User: The target is a DUF7661 domain-containing protein from Pseudomonas, and the binder is an antibody Fv.

Target: MMIYDVFGKLLGVRKAGEHWQVFRVDTGEGKHSRMHEVVIPDFVTEGEIAAWLDDIYHESARGPHREVKRLQ

Starting design: VH: EVQLVESGGGLVKPGGSLRLSCAASGFTFSKHWMHWVRQTPEKRLEWVATIWSHAAGTYFPDSVKGRFTISRDNAKNSLYLQMNSLRAEDTAVYYCARDARGPNGRSTRAMDVWGQGTTVTVSS VL: DIVMTQTPLSLSVTPGQPASISCKSSQRLRVSNGRYYLNWYLQKPGQSPQLLIYYASNRASGVPDRFSGSGSGTDFTLKISRVEAEDVGVYYCMQGTQRSLTFGGGTKVEIK

How does this design sit on the target?

Advisor: Heavy W52 lies against target A51, W52 and D55, while heavy W33 and the backbones of heavy S53 and H54 hydrogen-bond to that aspartate. Heavy W33, Y59 and R109 surround target F43, a loop residue. Light R99 hydrogen-bonds to the F43 backbone and forms a salt bridge with target E48, and light R30 pairs with target E18 and D42.

Numbering is sequential along each chain. All structures and binding outcomes here are computed predictions, not measurements.

User: Should I expect heavy W52R to leave binding intact, or change it?

Advisor: It changes predicted binding for the worse. The tryptophan covers target A51, W52 and D55 on a helix, and the variant cannot be placed reliably. A flexible, charged arginine probably replaces that broad ring poorly.

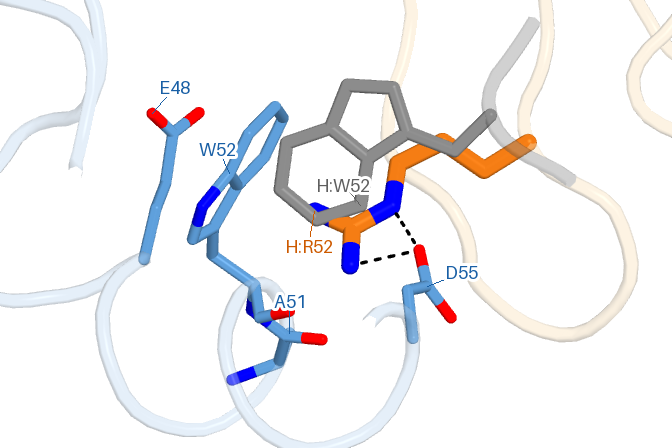
Heavy W52R is shown near target E48, A51, W52 and D55, with the old side chain gray, the new one orange and target residues blue. Dashes in these pictures mark polar contacts in a single prediction; the description keeps to bonds found in a majority of the models.

User: Does light R99F improve binding?

Advisor: No, predicted binding is worse. Phenylalanine cannot supply arginine's salt bridge to target E48 or its hydrogen bond to the F43 backbone. That may contribute, though the variant's position is uncertain.

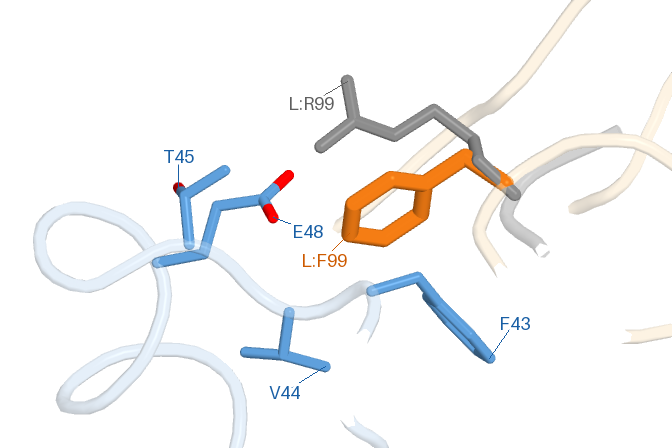
Light R99F is overlaid on the earlier pose, near target F43, V44, T45 and E48.

User: Would you expect heavy Y59F/light S32R to destabilise the complex?

Advisor: Yes, it is predicted to be less stable. Heavy Y59 rests on target F43, and light S32 grazes target V39. One mutation removes a hydroxyl and the other adds bulk and charge, but with no dependable structure, neither can be singled out.

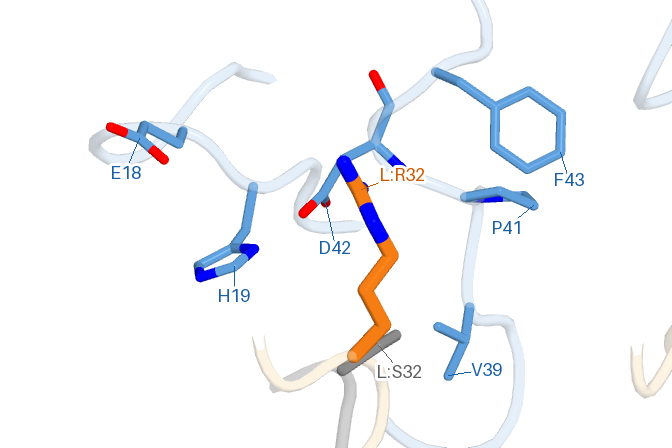
Light S32R is overlaid on the earlier pose, near target E18, H19, V39 and D42.

User: How would heavy G105V/light R99V change the interaction?

Advisor: Predicted binding stays about the same. Light V99 trades arginine's polar bonds for packing against target F43. Heavy V105 skims target I56, as glycine does, and also E37. Elsewhere, light R30 loses target D42, while heavy S53 gains a hydrogen bond to target D55 and heavy R106 leaves target V39 to bond with the D55 and I56 backbones. These gains may offset the losses.

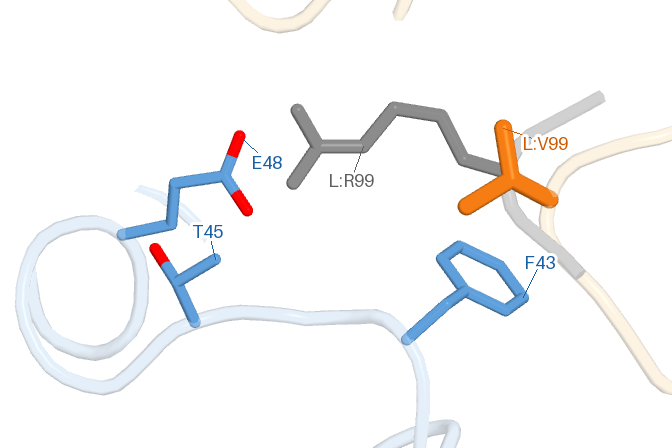
Light R99V is shown with target F43, T45 and E48.

User: Should I prioritize heavy R109G/light R99H when choosing binders to make?

Advisor: No, predicted binding falls. Both arginines contact target F43, and light R99 also pairs with target E48. Glycine has no side chain, and histidine is shorter and mostly uncharged. Either could hurt, and no clear binding mode emerges.

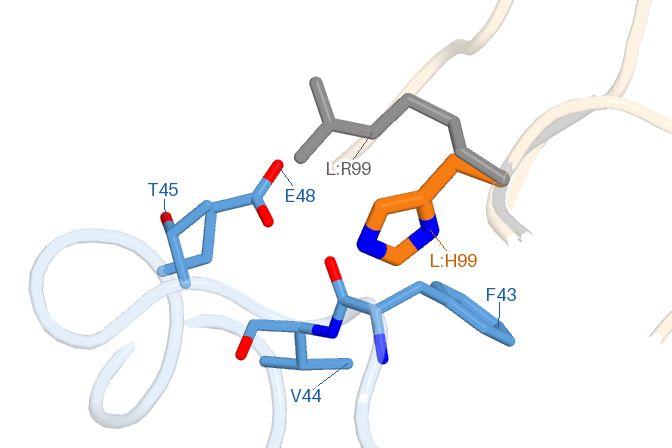
Light R99H is overlaid on the earlier pose, near target F43, V44, T45 and E48.

User: Explain briefly how heavy A56K changes binding.

Advisor: It boosts predicted binding and replaces the start as the best design so far. Alanine only brushes target A51, whereas lysine lies along A51, D54 and D55, with a backbone hydrogen bond to D55. A long, positive side chain plausibly suits this acidic patch, even though light R30 loses its salt bridge to target E18.

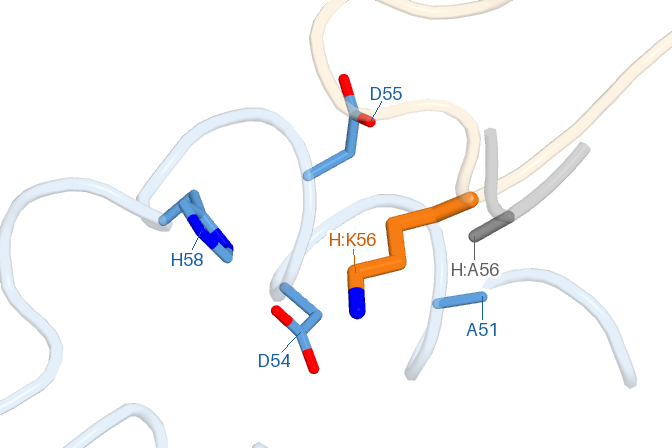
Heavy A56K is shown with target A51, D54, D55 and H58.

User: With that lysine carried forward, should I expect heavy S53Y to leave binding intact?

Advisor: No, expect it to become far worse. The backbone of heavy S53 hydrogen-bonds to target D55. A bulky ring may disturb that close approach, although the variant gives no reliable structure to confirm it.

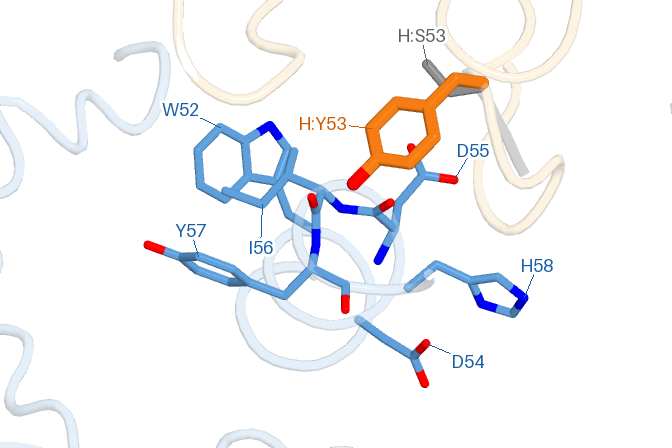
Heavy S53Y is overlaid on the earlier pose, near target D54, D55, I56 and H58.

User: Does heavy R109K improve binding?

Advisor: No, predicted binding is far worse, and the binder's placement becomes uncertain. Arginine lies against target F43. Since lysine keeps the charge, arginine's reach or flat guanidinium group is probably what counts.

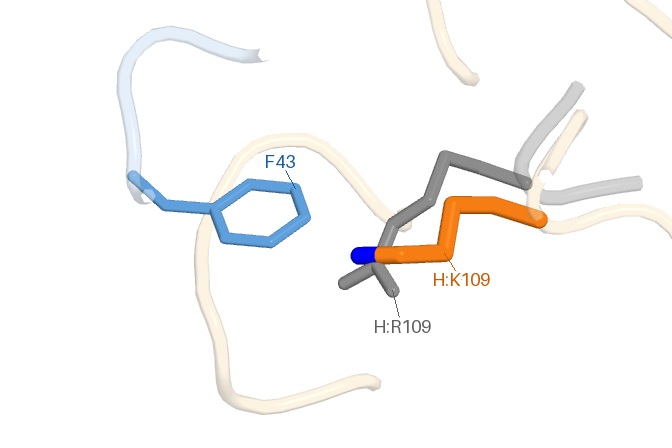
Heavy R109K is shown with target F43.

User: Would you expect light R99M to destabilise the complex?

Advisor: Yes, the predicted loss is large. In the best design so far, arginine both touches and hydrogen-bonds to target F43, and pairs with E48. Methionine has length without those polar groups, a possible cause, though its own contacts are unresolved.

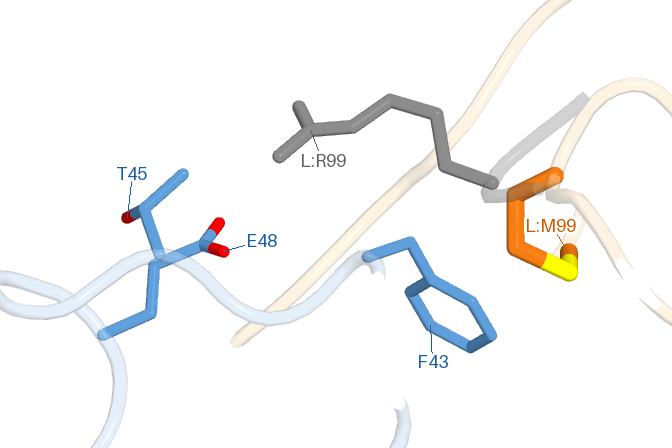
Light R99M is shown with target F43, T45 and E48.

User: How would light V31N change the interaction?

Advisor: Little change is predicted, so valine stays. Both side chains only skim target H19 and D42, which may be why the added polarity matters little.

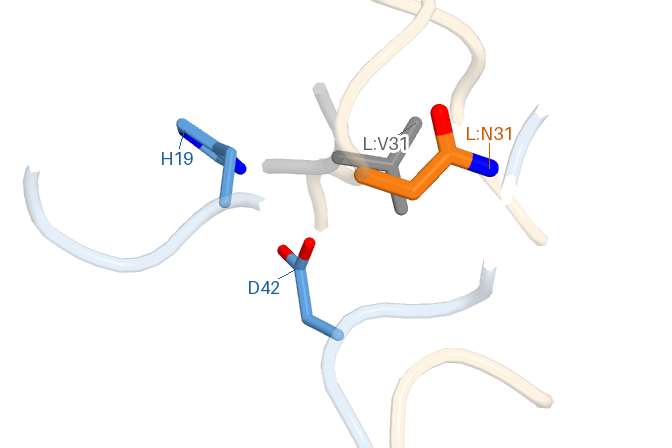
Light V31N is shown with target H19 and D42.

User: Should I prioritize heavy W33R/light V31R?

Advisor: No, predicted binding falls sharply. Heavy W33 rests against target F43, while light V31 sits at the fringe by target H19 and D42. A charge beside F43 may be unfavorable, but this trial yields no trustworthy structure and does not separate the mutations.

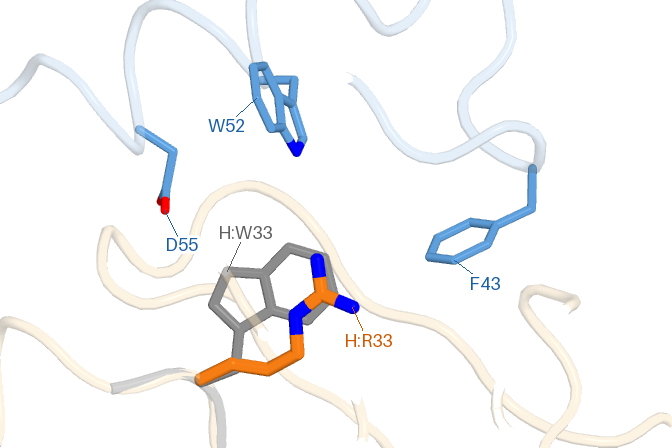
Heavy W33R is overlaid on the earlier pose, near target F43, W52 and D55.

User: How does heavy R106I/S107Y change binding?

Advisor: It boosts predicted binding, and both mutations join the best design so far. Isoleucine keeps arginine's contacts with target W52 and I56, without the charge. Tyrosine reaches target P41 and W52, where serine makes no lasting contact. The pair probably matches this hydrophobic surface better, though neither earns the credit alone.

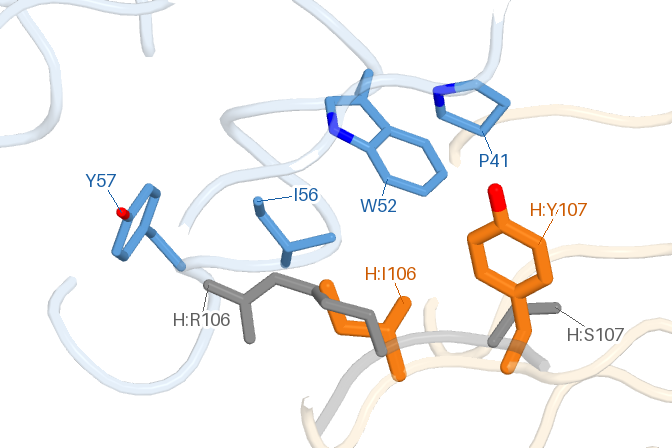
Heavy R106I/S107Y is shown with target P41, W52, I56 and Y57.

User: Should I expect heavy Y59M to leave binding intact, or change it?

Advisor: It changes predicted binding for the better and is carried forward. Methionine meets target F43 as tyrosine does, but its flexibility may let its neighbors settle. Heavy W52 now reaches target V44, heavy Y107 reaches target F43, and heavy K56 forms a salt bridge with target D54.

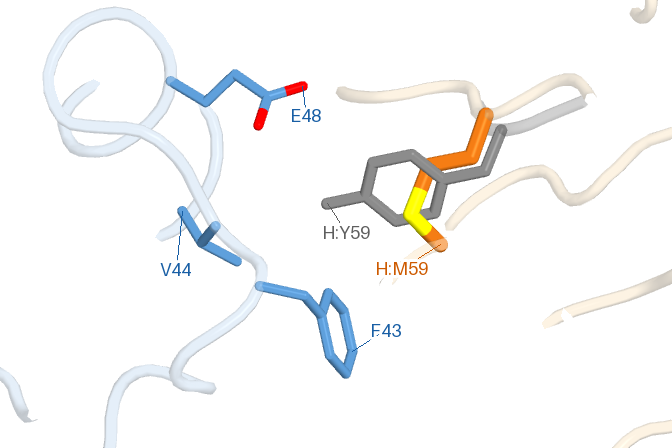
Heavy Y59M is shown with target F43, V44 and E48.

User: Does heavy W52F/light Q98H improve binding?

Advisor: No, predicted binding is worse. The smaller ring keeps target A51, W52 and D55 but loses V44. Heavy A55 and K56 lose their backbone hydrogen bonds to target D55, although heavy W33 gains a bond to it. Light 98 just grazes target F43 either way. The ring change seems the likelier cause, but is not tested alone.

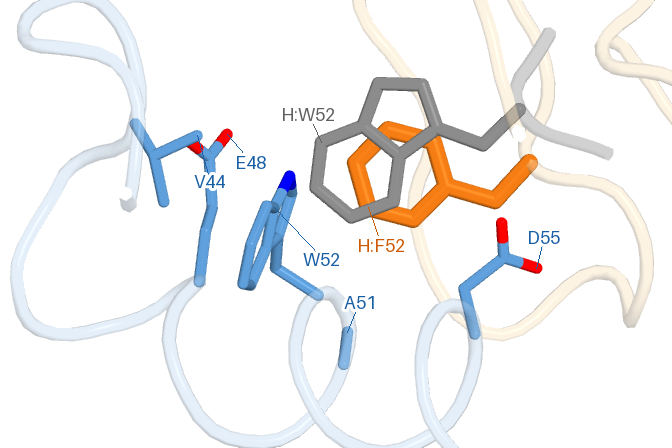
Heavy W52F is shown with target V44, E48, A51, W52 and D55.

User: Would you expect light R99Y to destabilise the complex?

Advisor: Yes, it is predicted to be far less stable. Tyrosine leans on target F43 but loses the hydrogen bond to its backbone and the salt bridge to E48. Heavy Y107 also comes away from target F43 and W52. The new ring contact apparently cannot cover these losses.

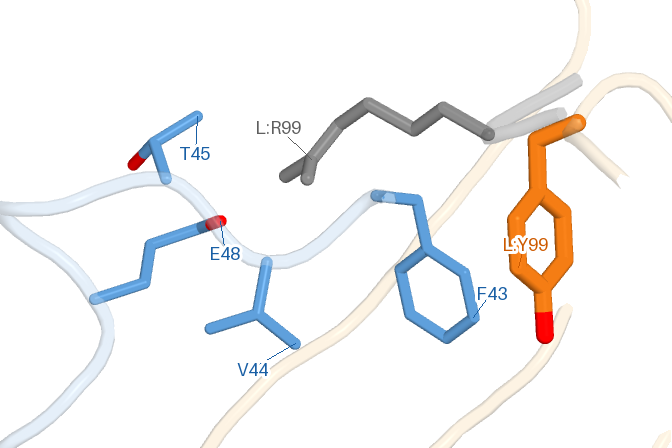
Light R99Y is shown with target F43, V44, T45 and E48.

User: How would heavy W33L change the interaction?

Advisor: It is predicted to make little difference, so tryptophan stays. Leucine gives up the contacts with target F43 and W52. Gains elsewhere may compensate: heavy W52 meets target E48, heavy H54 hydrogen-bonds to the target D55 backbone, and light R30 rests against target E18.

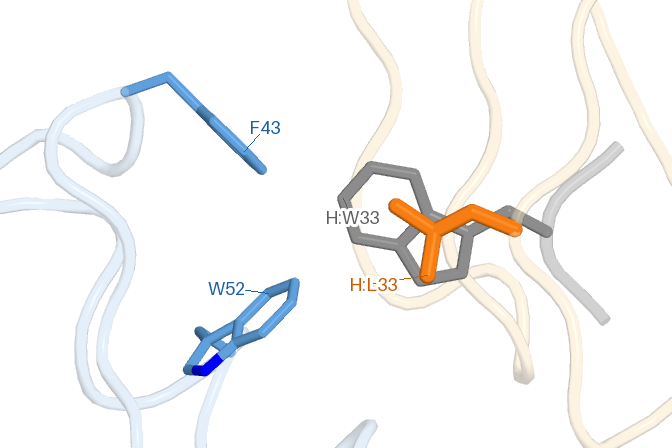
Heavy W33L is shown with target F43 and W52.

User: Should I prioritize heavy A55G?

Advisor: There is no particular reason to, as predicted binding is about the same, and alanine stays. Both residues hydrogen-bond to target D55 through the backbone, which seems not to need the methyl group.

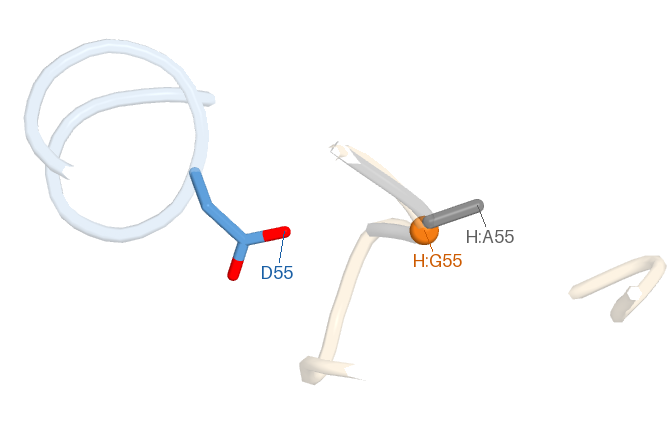
Heavy A55G is shown with target D55.

User: Which design is best overall?

Advisor: The one carrying heavy A56K/Y59M/R106I/S107Y, with the light chain unchanged. It is predicted to bind far better than the start, with moderate confidence in the modelled interface.

Final design: VH: EVQLVESGGGLVKPGGSLRLSCAASGFTFSKHWMHWVRQTPEKRLEWVATIWSHAKGTMFPDSVKGRFTISRDNAKNSLYLQMNSLRAEDTAVYYCARDARGPNGIYTRAMDVWGQGTTVTVSS VL: DIVMTQTPLSLSVTPGQPASISCKSSQRLRVSNGRYYLNWYLQKPGQSPQLLIYYASNRASGVPDRFSGSGSGTDFTLKISRVEAEDVGVYYCMQGTQRSLTFGGGTKVEIK

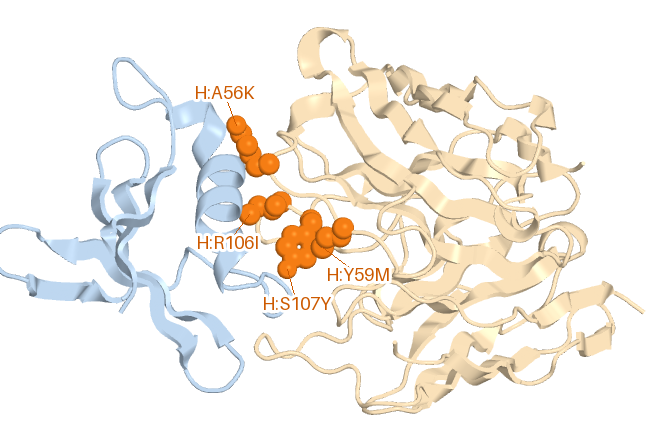
The whole final complex shows the target in pale blue and the binder in pale orange, with side chains that differ from the start as orange spheres.

User: What does this target want from a binder?

Advisor: The predictions favor hydrophobic cover over target P41, F43, V44, W52 and I56: tryptophan at heavy 52, methionine at heavy 59, and isoleucine with tyrosine at heavy 106 and 107. At target D54 and D55, they favor a long, positive side chain at heavy 56 and backbone hydrogen bonds from heavy 53 through 56. They also favor arginine at heavy 109, against target F43, and at light 99, linking target F43 and E48.

They disfavor arginine at heavy 52, tyrosine at heavy 53, lysine at heavy 109, and phenylalanine, tyrosine or methionine at light 99, where valine breaks even in its one pairing, with heavy G105V. Heavy W33L, heavy A55G and light V31N appear tolerated but offer no predicted gain.